Antibody mutations against FdhD

The target is the formate dehydrogenase accessory sulfurtransferase FdhD from Vibrionaceae, possibly a single domain of it: TFKLIGFINQHQLSGGAVLVTSRASFEMVQKVASAGVEILFAISSATKMAVDLAERLNVTLVGHCRHGRADAYSHSERIVGML

Starting antibody Fv, with heavy (HC) and light (LC) chains each numbered sequentially: VH: EVQLVESGGGLIQPGGSLRLSCVVSGFTSRYSSYSWIRQAPGKGLEWVSVIYHGGSPHYADSVKGRFTISRDSSQNTLYLQMNSLRAEDTAVYYCAREYADDYAWGQGTLVTVSS VL: DIQMTQSPSPLSASVGDRVTITCQASQDVGPLLNWYQQKPGKAPKLLIHDSTNLQAGVPSRFSGSGSGTDFTFTISSLQPEDIATYYCQQDDYYPYTFGGGTKVEIK

Backbone model:
């Protein structure tokens, strides 16, 4: 189990957060952004297309979310210690 | 396209120091991570070090305390400071950049540590 | 450190053969295993990341599978240009260890 919830800067979160157990895809970013979700975590990586979209849609996208590791790909201000 | 060019390799005596540079050109992002990987002649690949967005470096045990990875974000340049060099540090040193699923490697620079 | 054991090494096969290389991690790395190809005198090239994801421009004859500790890399029909050494690497936890490599040769 990851300790991802402890990394979220609650002050900057007005929508939801979602964790997926797969690679974050372009389509997944579209869906979560359309639902008003502000943070998408993935256990593995993300595609470059997904990262580019997340940047444009103001979604914080974080990959490699295992063993306390988290690699921010966009809008890292929503994650504690990632500026 | 991203290109990475290593430099600073050469012949050095044991106990000496070298600083490797890796100049990154093309598309870059502050969310990229950068690594050094080395390969001794005729041997396999060995991970050396990584630095992430936010500047948190990690090292292989064989180099910890002797090598320092750093990044100059204003110059798009990655460095590896190598102190107290040993014969077993002889290798081609590659820099690599990871940005999501986008991976790029340089062509390497040879470091030879020999008397 | 997570030990990565590749087999076989080396491997000889004929053009057109199905080639399978396995990689075993000493502990669970989830899907976080990459496959690299290295030709003599060249930098390694990432073919597959996170066990199954083929990199852009990589021919479809290359594939990967597995999760946890047991991983497989397959070339469905070996071509002459596939002569290279193949490395697995886990990037789940530091140090990001590589397997010992599998040199693929044509009979």
């Amino acid at each position: 189990t990851f300790k991802l919830i402890g990394f979220i800067n609650q002050h900057q979160l007005s929508g939801g957060a979602v964790l997926v157990t797969s690679r974050a895809s372009f389509e997944m970013v579209q869906k979560v952004a359309s639902a008003g979700v502000e943070i998408l975590f993935a256990i593995s990586s993300a595609t470059k297309m997904a990262v580019d979209l997340a940047e444009r849609l103001n979604v914080t996208l974080v990959g490699h979310c295992r063993h306390g590791r988290a690699d921010a790909y966009s809008h890292s201000e929503r994650i504690v210690g990632m500026l | 396209e991203v290109q990475l060019v290593e430099s600073g390799g050469g012949l050095i005596q044991p106990g000496g120091s070298l600083r490797l540079s890796c100049v990154v050109s093309g598309f870059t992002s502050r969310y990229s991570s950068y690594s050094w990987i080395r390969q001794a002649p005729g041997k396999g690949l060995e991970w050396v070090s990584v630095i992430y967005h936010g500047g948190s470096p990690h090292y292989a045990d064989s180099v910890k305390g002797r090598f320092t990875i750093s990044r100059d974000s204003s110059q798009n340049t990655l460095y590896l400071q190598m102190n107290s060099l040993r014969a077993e540090d002889t290798a081609v040193y590659y820099c690599a950049r990871e940005y999501a699923d986008d991976y790029a490697w340089g062509q390497g620079t040879l470091v030879t540590v020999s008397s | 450190d997570i030990q990565m054991t590749q087999s076989p090494s080396p491997l000889s096969a004929s053009v057109g053969d199905r080639v399978t290389i396995t990689c075993q991690a000493s502990q669970d790395v989830g899907p976080l295993l990459n496959w690299y190809q290295q030709k003599p005198g060249k930098a390694p090239k990432l073919l597959i990341h996170d066990s199954t994801n083929l990199q852009a421009g990589v021919p479809s004859r290359f594939s990967g599978s597995g999760s946890g500790t047991d991983f497989t890399f397959t070339i469905s029909s070996l071509q002459p240009e596939d002569i290279a050494t193949y490395y697995c690497q886990q990037d789940d936890y530091y140090p990001y260890t590589f397997g010992g490599g599998t040199k693929v040769e044509i009979k």

All structures and binding effects described here are computed predictions, and none has been measured.

1. What does HC Y31E/Y99V with LC D50T/D91K do? It is predicted to weaken binding greatly. Originally, HC Y31 lies along target residues A72 to S76, HC Y99 covers target K48 and V51, and LC D50 and D91 hydrogen-bond to target S45 and R69. The variant cannot be placed reliably. Removing two rings and two acids together may cost too much, and the starting design remains the baseline.

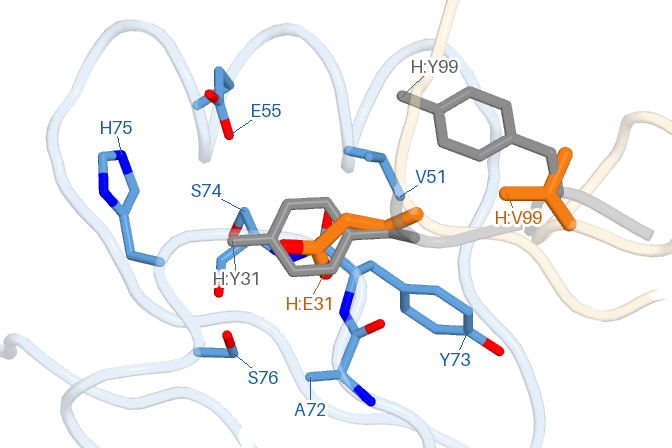
HC Y31E/Y99V overlaid on the earlier pose near target V51 and A72 to S76, with old side chains gray, new ones orange and target residues blue. Dashes in these pictures mark polar contacts in a single prediction; some don't hold up in repeat predictions, and the text doesn't count them.

2. How does HC F27Y/Y99F with LC L32P/D92G fare? It is inferior by the score and is dropped. Both HC residues rest against target K48 in the baseline, while LC L32 and D92 meet target R66, the aspartate through a salt bridge. The variant's position is uncertain, but glycine cannot form that bridge and proline may distort the loop.

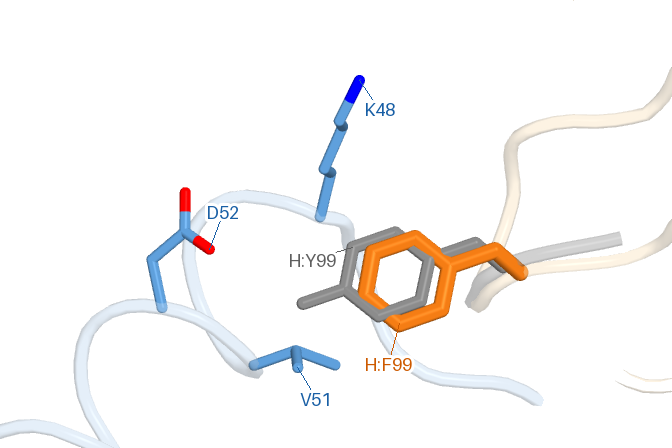
HC Y99F beside target K48, V51 and D52.

3. What follows from HC Y52K/A100G with LC L32D/Y93E? The set is predicted to be tolerated, with no clear gain, so the baseline stands. HC K52 adds a salt bridge to target D71 but sits near the positive target R69. LC D32 exchanges contact with target S44 and R66 for a hydrogen bond to H64. The other two positions stay peripheral, and gains and losses may cancel.

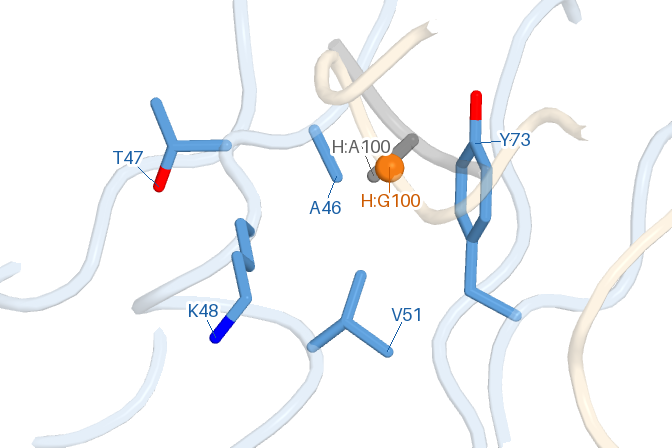
HC A100G near target A46, T47, K48, V51 and Y73.

4. Does LC D28N change anything? Predicted binding is about the same, and the mutation is not kept. Acid and amide alike only graze target R66, which may be why the charge matters little in this pose.

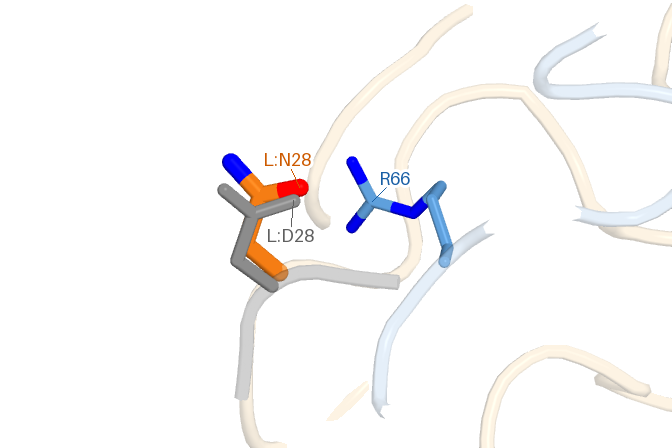
LC D28N beside target R66.

5. What about HC Y31Q/H53V/A100L with LC L32G? This combination is predicted to be damaging and is set aside. It removes the HC Y31 ring, the HC H53 side chain that hydrogen-bonds to target S76, and the leucine against target S44 and R66, while enlarging marginal HC A100. No dependable pose emerges to show which change matters.

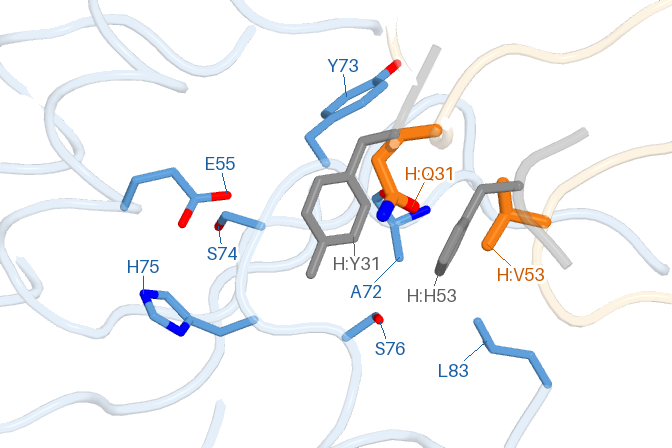
HC Y31Q/H53V near target E55, A72 to S76 and L83.

6. What happens with LC L32Y alone? It is predicted to strengthen binding greatly and becomes the baseline. The tyrosine in the first LC loop keeps leucine's contacts with target S44 and R66 and also reaches I43. A broad ring plausibly suits both the isoleucine and the arginine's long side chain. Elsewhere, HC S33 and Y52 gain hydrogen bonds to target R69 and the G68 backbone, while contacts with target K48, V51 and S45 thin out.

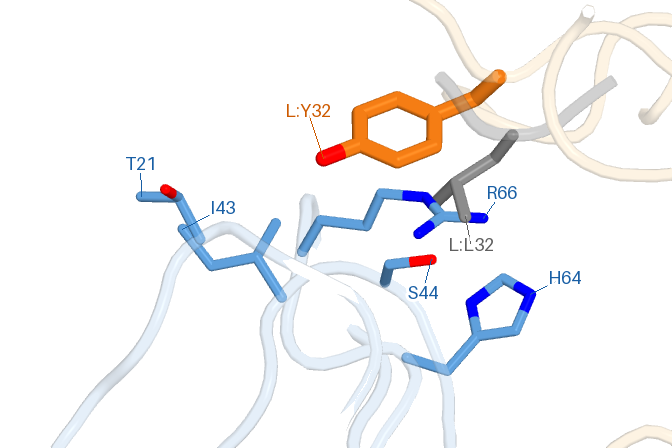
LC L32Y among target T21, I43, S44, H64 and R66.

7. How does LC N53Y compare? It is predicted to be tolerated without improving on the baseline, and is not retained. Tyrosine leans on target R23 as asparagine does, so the larger side chain apparently adds little here.

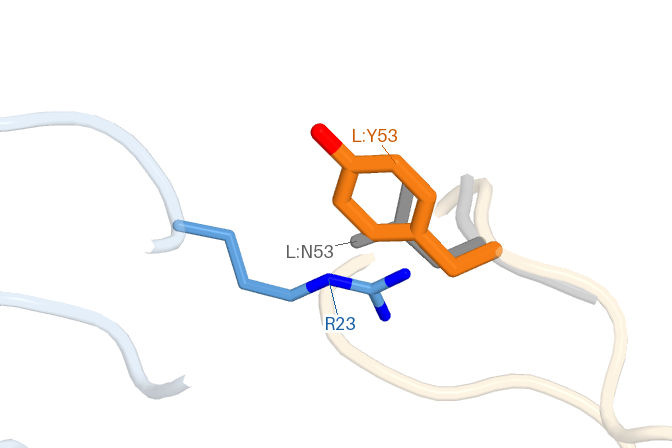
LC N53Y beside target R23.

8. What is the effect of LC H49Y/D91S? The pair is predicted to weaken binding and is discarded. In the framework, LC Y49 gains a hydrogen bond to target R23, where histidine only skims target S44 and S45. LC S91 keeps a backbone hydrogen bond to target R66 but loses the salt bridge to it and the contact with H64. Those losses may outweigh the gain.

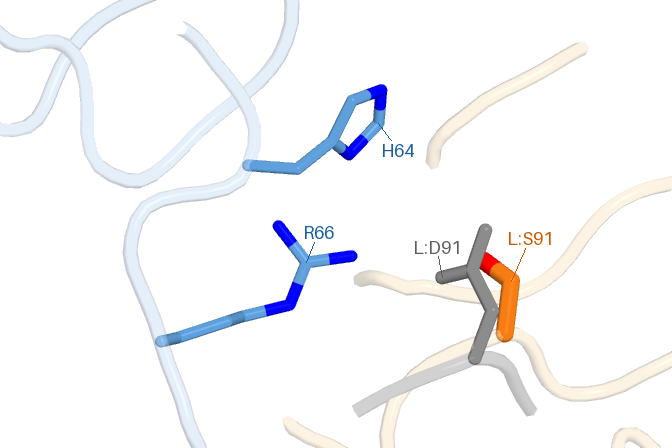
LC D91S near target H64 and R66.

9. Where does HC S33Y with LC D92Y lead? The result is far inferior by the score, leaving the baseline in place. Bulky rings replace a serine hydrogen-bonded to target R69 and an aspartate paired with target R66. Crowding and lost charge are plausible causes, though the complex cannot be modelled with confidence.

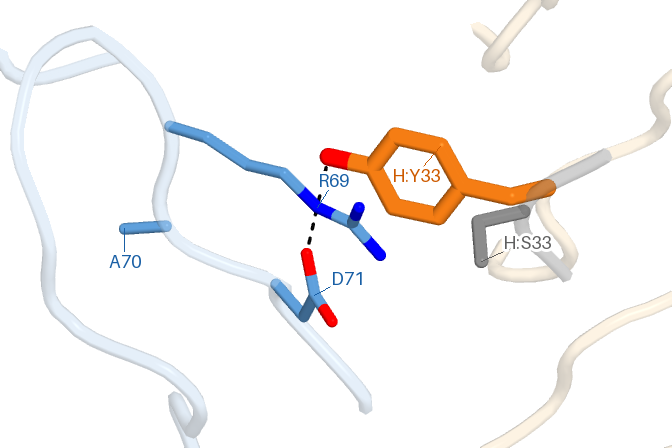
HC S33Y near target R69, A70 and D71.

10. How does HC D102H with LC Y96F turn out? It is predicted to be damaging and is not carried forward. HC H102 still touches target K48, but without aspartate's salt bridge. LC F96 lies against target R69 but lacks the hydroxyl that hydrogen-bonds to it. Mere contact seems a poor substitute for polar pairing at one or both sites.

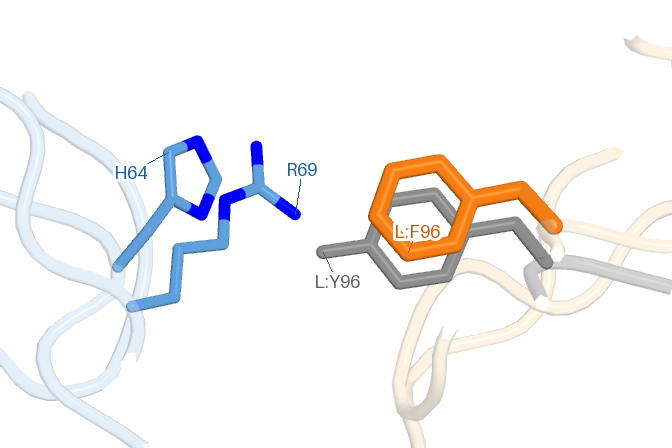
LC Y96F near target H64 and R69.

11. What does HC G54K with LC Y32I bring? Binding is predicted to weaken, so the baseline holds. HC K54 adds hydrogen bonds to the target backbone at S76 and I79, where glycine has little contact. LC I32 touches target S44, H64 and R66 but, like the original leucine, misses I43. That fits a preference for tyrosine, though the lysine could also contribute.

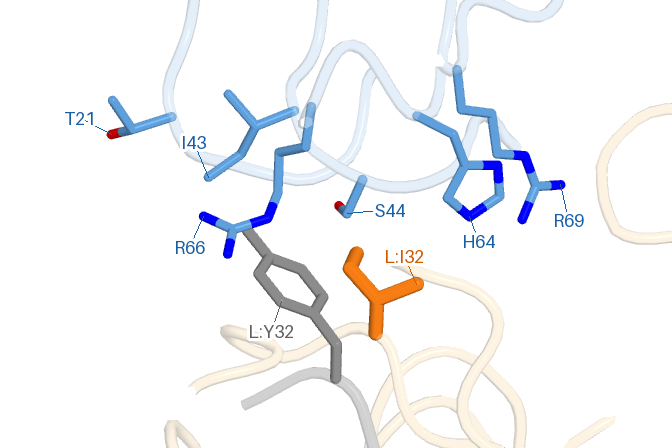
LC Y32I amid target I43, S44, H64, R66 and R69.

12. And HC S33D with LC Y32F? This pair is predicted to be highly damaging and is dropped. HC D33 turns serine's hydrogen bond with target R69 into a salt bridge, but brings negative charge near target D71. LC F32 keeps the ring's contacts with target I43, S44 and R66. Repulsion is therefore a reasonable suspect, although the missing hydroxyl cannot be excluded.

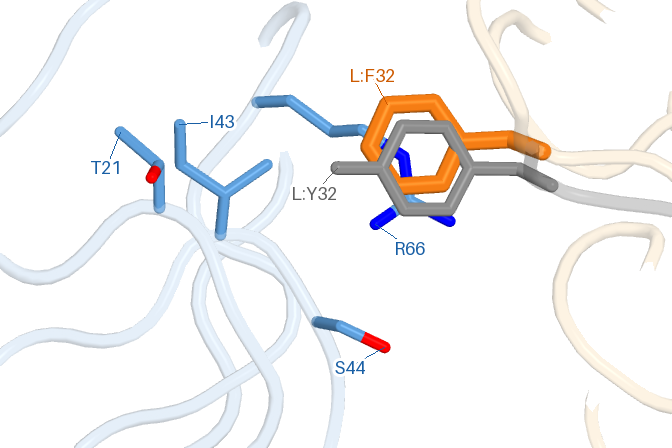
LC Y32F among target T21, I43, S44 and R66.

13. What comes of HC R30Q/S33K? It is far inferior by the score and is also left behind. HC Q30 loses arginine's hydrogen bond to the target L83 backbone. HC K33 pairs with target D71 but approaches R69, mirroring the conflict in round 12. These neighbouring opposite charges may favor a small neutral partner, though HC S33 is never changed alone.

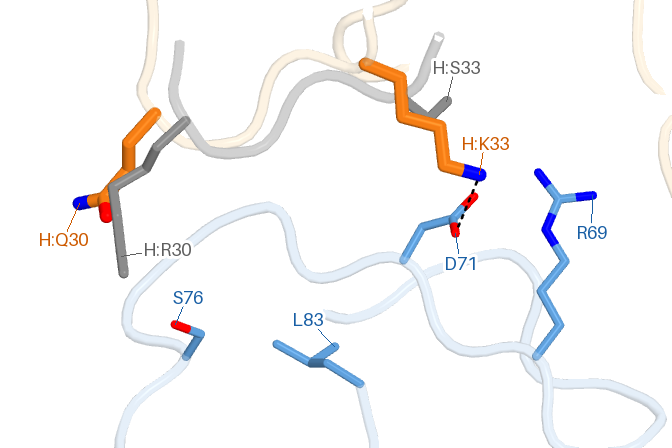
HC R30Q/S33K near target R69, D71, S76 and L83.

14. How does HC G54D/A100G with LC G30D/N53Y perform? It is predicted to be advantageous, and all four mutations enter the baseline. The pose shifts. LC D30 gains a backbone hydrogen bond with target R66, and LC Y53 now bonds to the target R23 backbone. HC D54 has no lasting contact, HC G100 gives up alanine's contact with target K48, and HC S33 releases target R69. No single mutation can be credited, especially since LC N53Y alone is neutral in round 7.

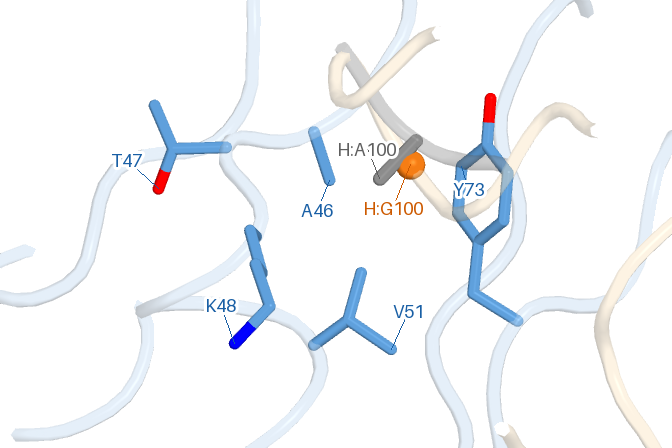
HC A100G near target A46, T47, K48, V51 and Y73.

15. What results from HC Y52K with LC H49Y? The pair is superior by the score and becomes the baseline. HC K52 trades tyrosine's hydrogen bond to target R69 for a salt bridge with D71, despite R69's nearby positive charge. LC Y49 hydrogen-bonds to target R23 instead of S45, while HC D101 loses its bridge to R23. These mutations appear in rounds 3 and 8 without an overall gain, so their value may depend on accompanying changes or the shifted pose.

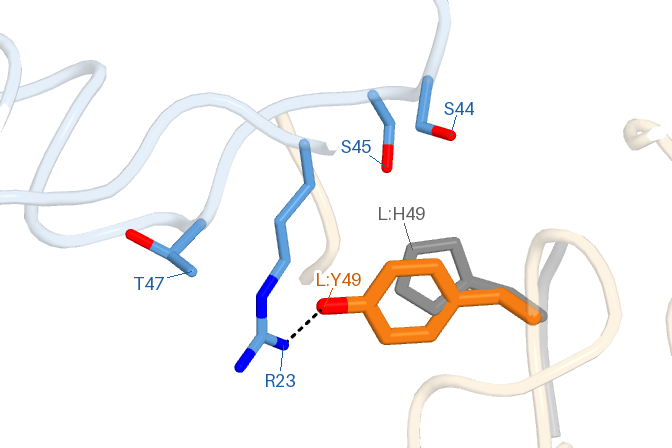
LC H49Y near target R23, S44, S45 and T47.

16. What does HC Y31F with LC Y49R do? It is predicted to weaken binding and is not kept. HC F31 still lies against target Y73, S74 and S76, but loses the hydrogen bonds to H75 and S76. LC R49 loses the bond to target R23 and makes little other contact. Both mutations remove a tyrosine hydroxyl, and either could explain the decline.

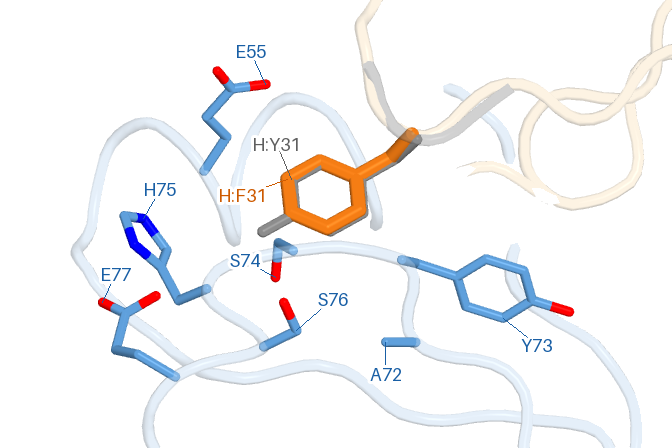
HC Y31F beside target E55 and A72 to E77.

The best design overall comes from round 15. It carries HC Y52K/G54D/A100G and LC G30D/L32Y/H49Y/N53Y, has a confidently modelled interface, and is predicted to bind far more strongly than the start.

Its sequence: VH: EVQLVESGGGLIQPGGSLRLSCVVSGFTSRYSSYSWIRQAPGKGLEWVSVIKHDGSPHYADSVKGRFTISRDSSQNTLYLQMNSLRAEDTAVYYCAREYGDDYAWGQGTLVTVSS VL: DIQMTQSPSPLSASVGDRVTITCQASQDVDPYLNWYQQKPGKAPKLLIYDSTYLQAGVPSRFSGSGSGTDFTFTISSLQPEDIATYYCQQDDYYPYTFGGGTKVEIK

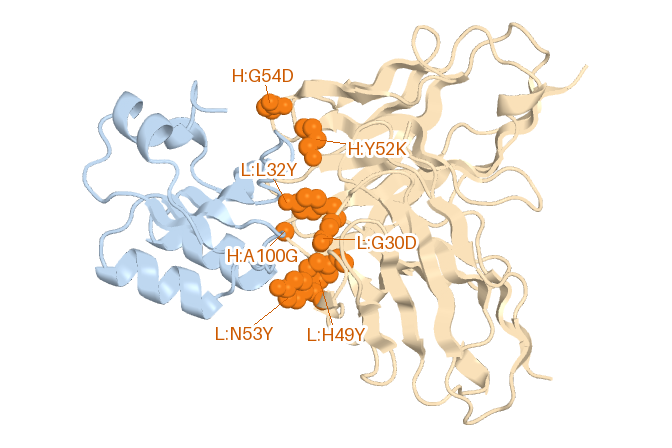
The final complex, with the target pale blue, the binder pale orange and side chains that differ from the start as orange spheres.

What does this target want from a binder? Most clearly, the predictions favor tyrosine at LC 32, the only gain traced to a single mutation. In the final model it lies against target I43, H64 and R66 and hydrogen-bonds to the backbone of I43, C65 and R66.

With less certainty, they favor tyrosines that combine surface contact with hydrogen bonding: HC Y31 at target Y73 to S76, HC Y99 at target K48, V51 and D52, LC Y96 at target R69, and LC Y49 and Y53 at target R23. Aspartates suit the basic and polar sites, with HC D101 and D102 near target A46 to K48, LC D50 at target S45, and LC D28, D30, D91 and D92 along target R66 to R69. In the final pose, lysine at HC 52 supplies a partner for target D71.

The predictions argue against bulk or charge at HC 33, stripping hydroxyls from interface tyrosines, and replacing several established contacts at once. A new salt bridge alone does not ensure better predicted binding, particularly where target R69 and D71 place opposite charges side by side.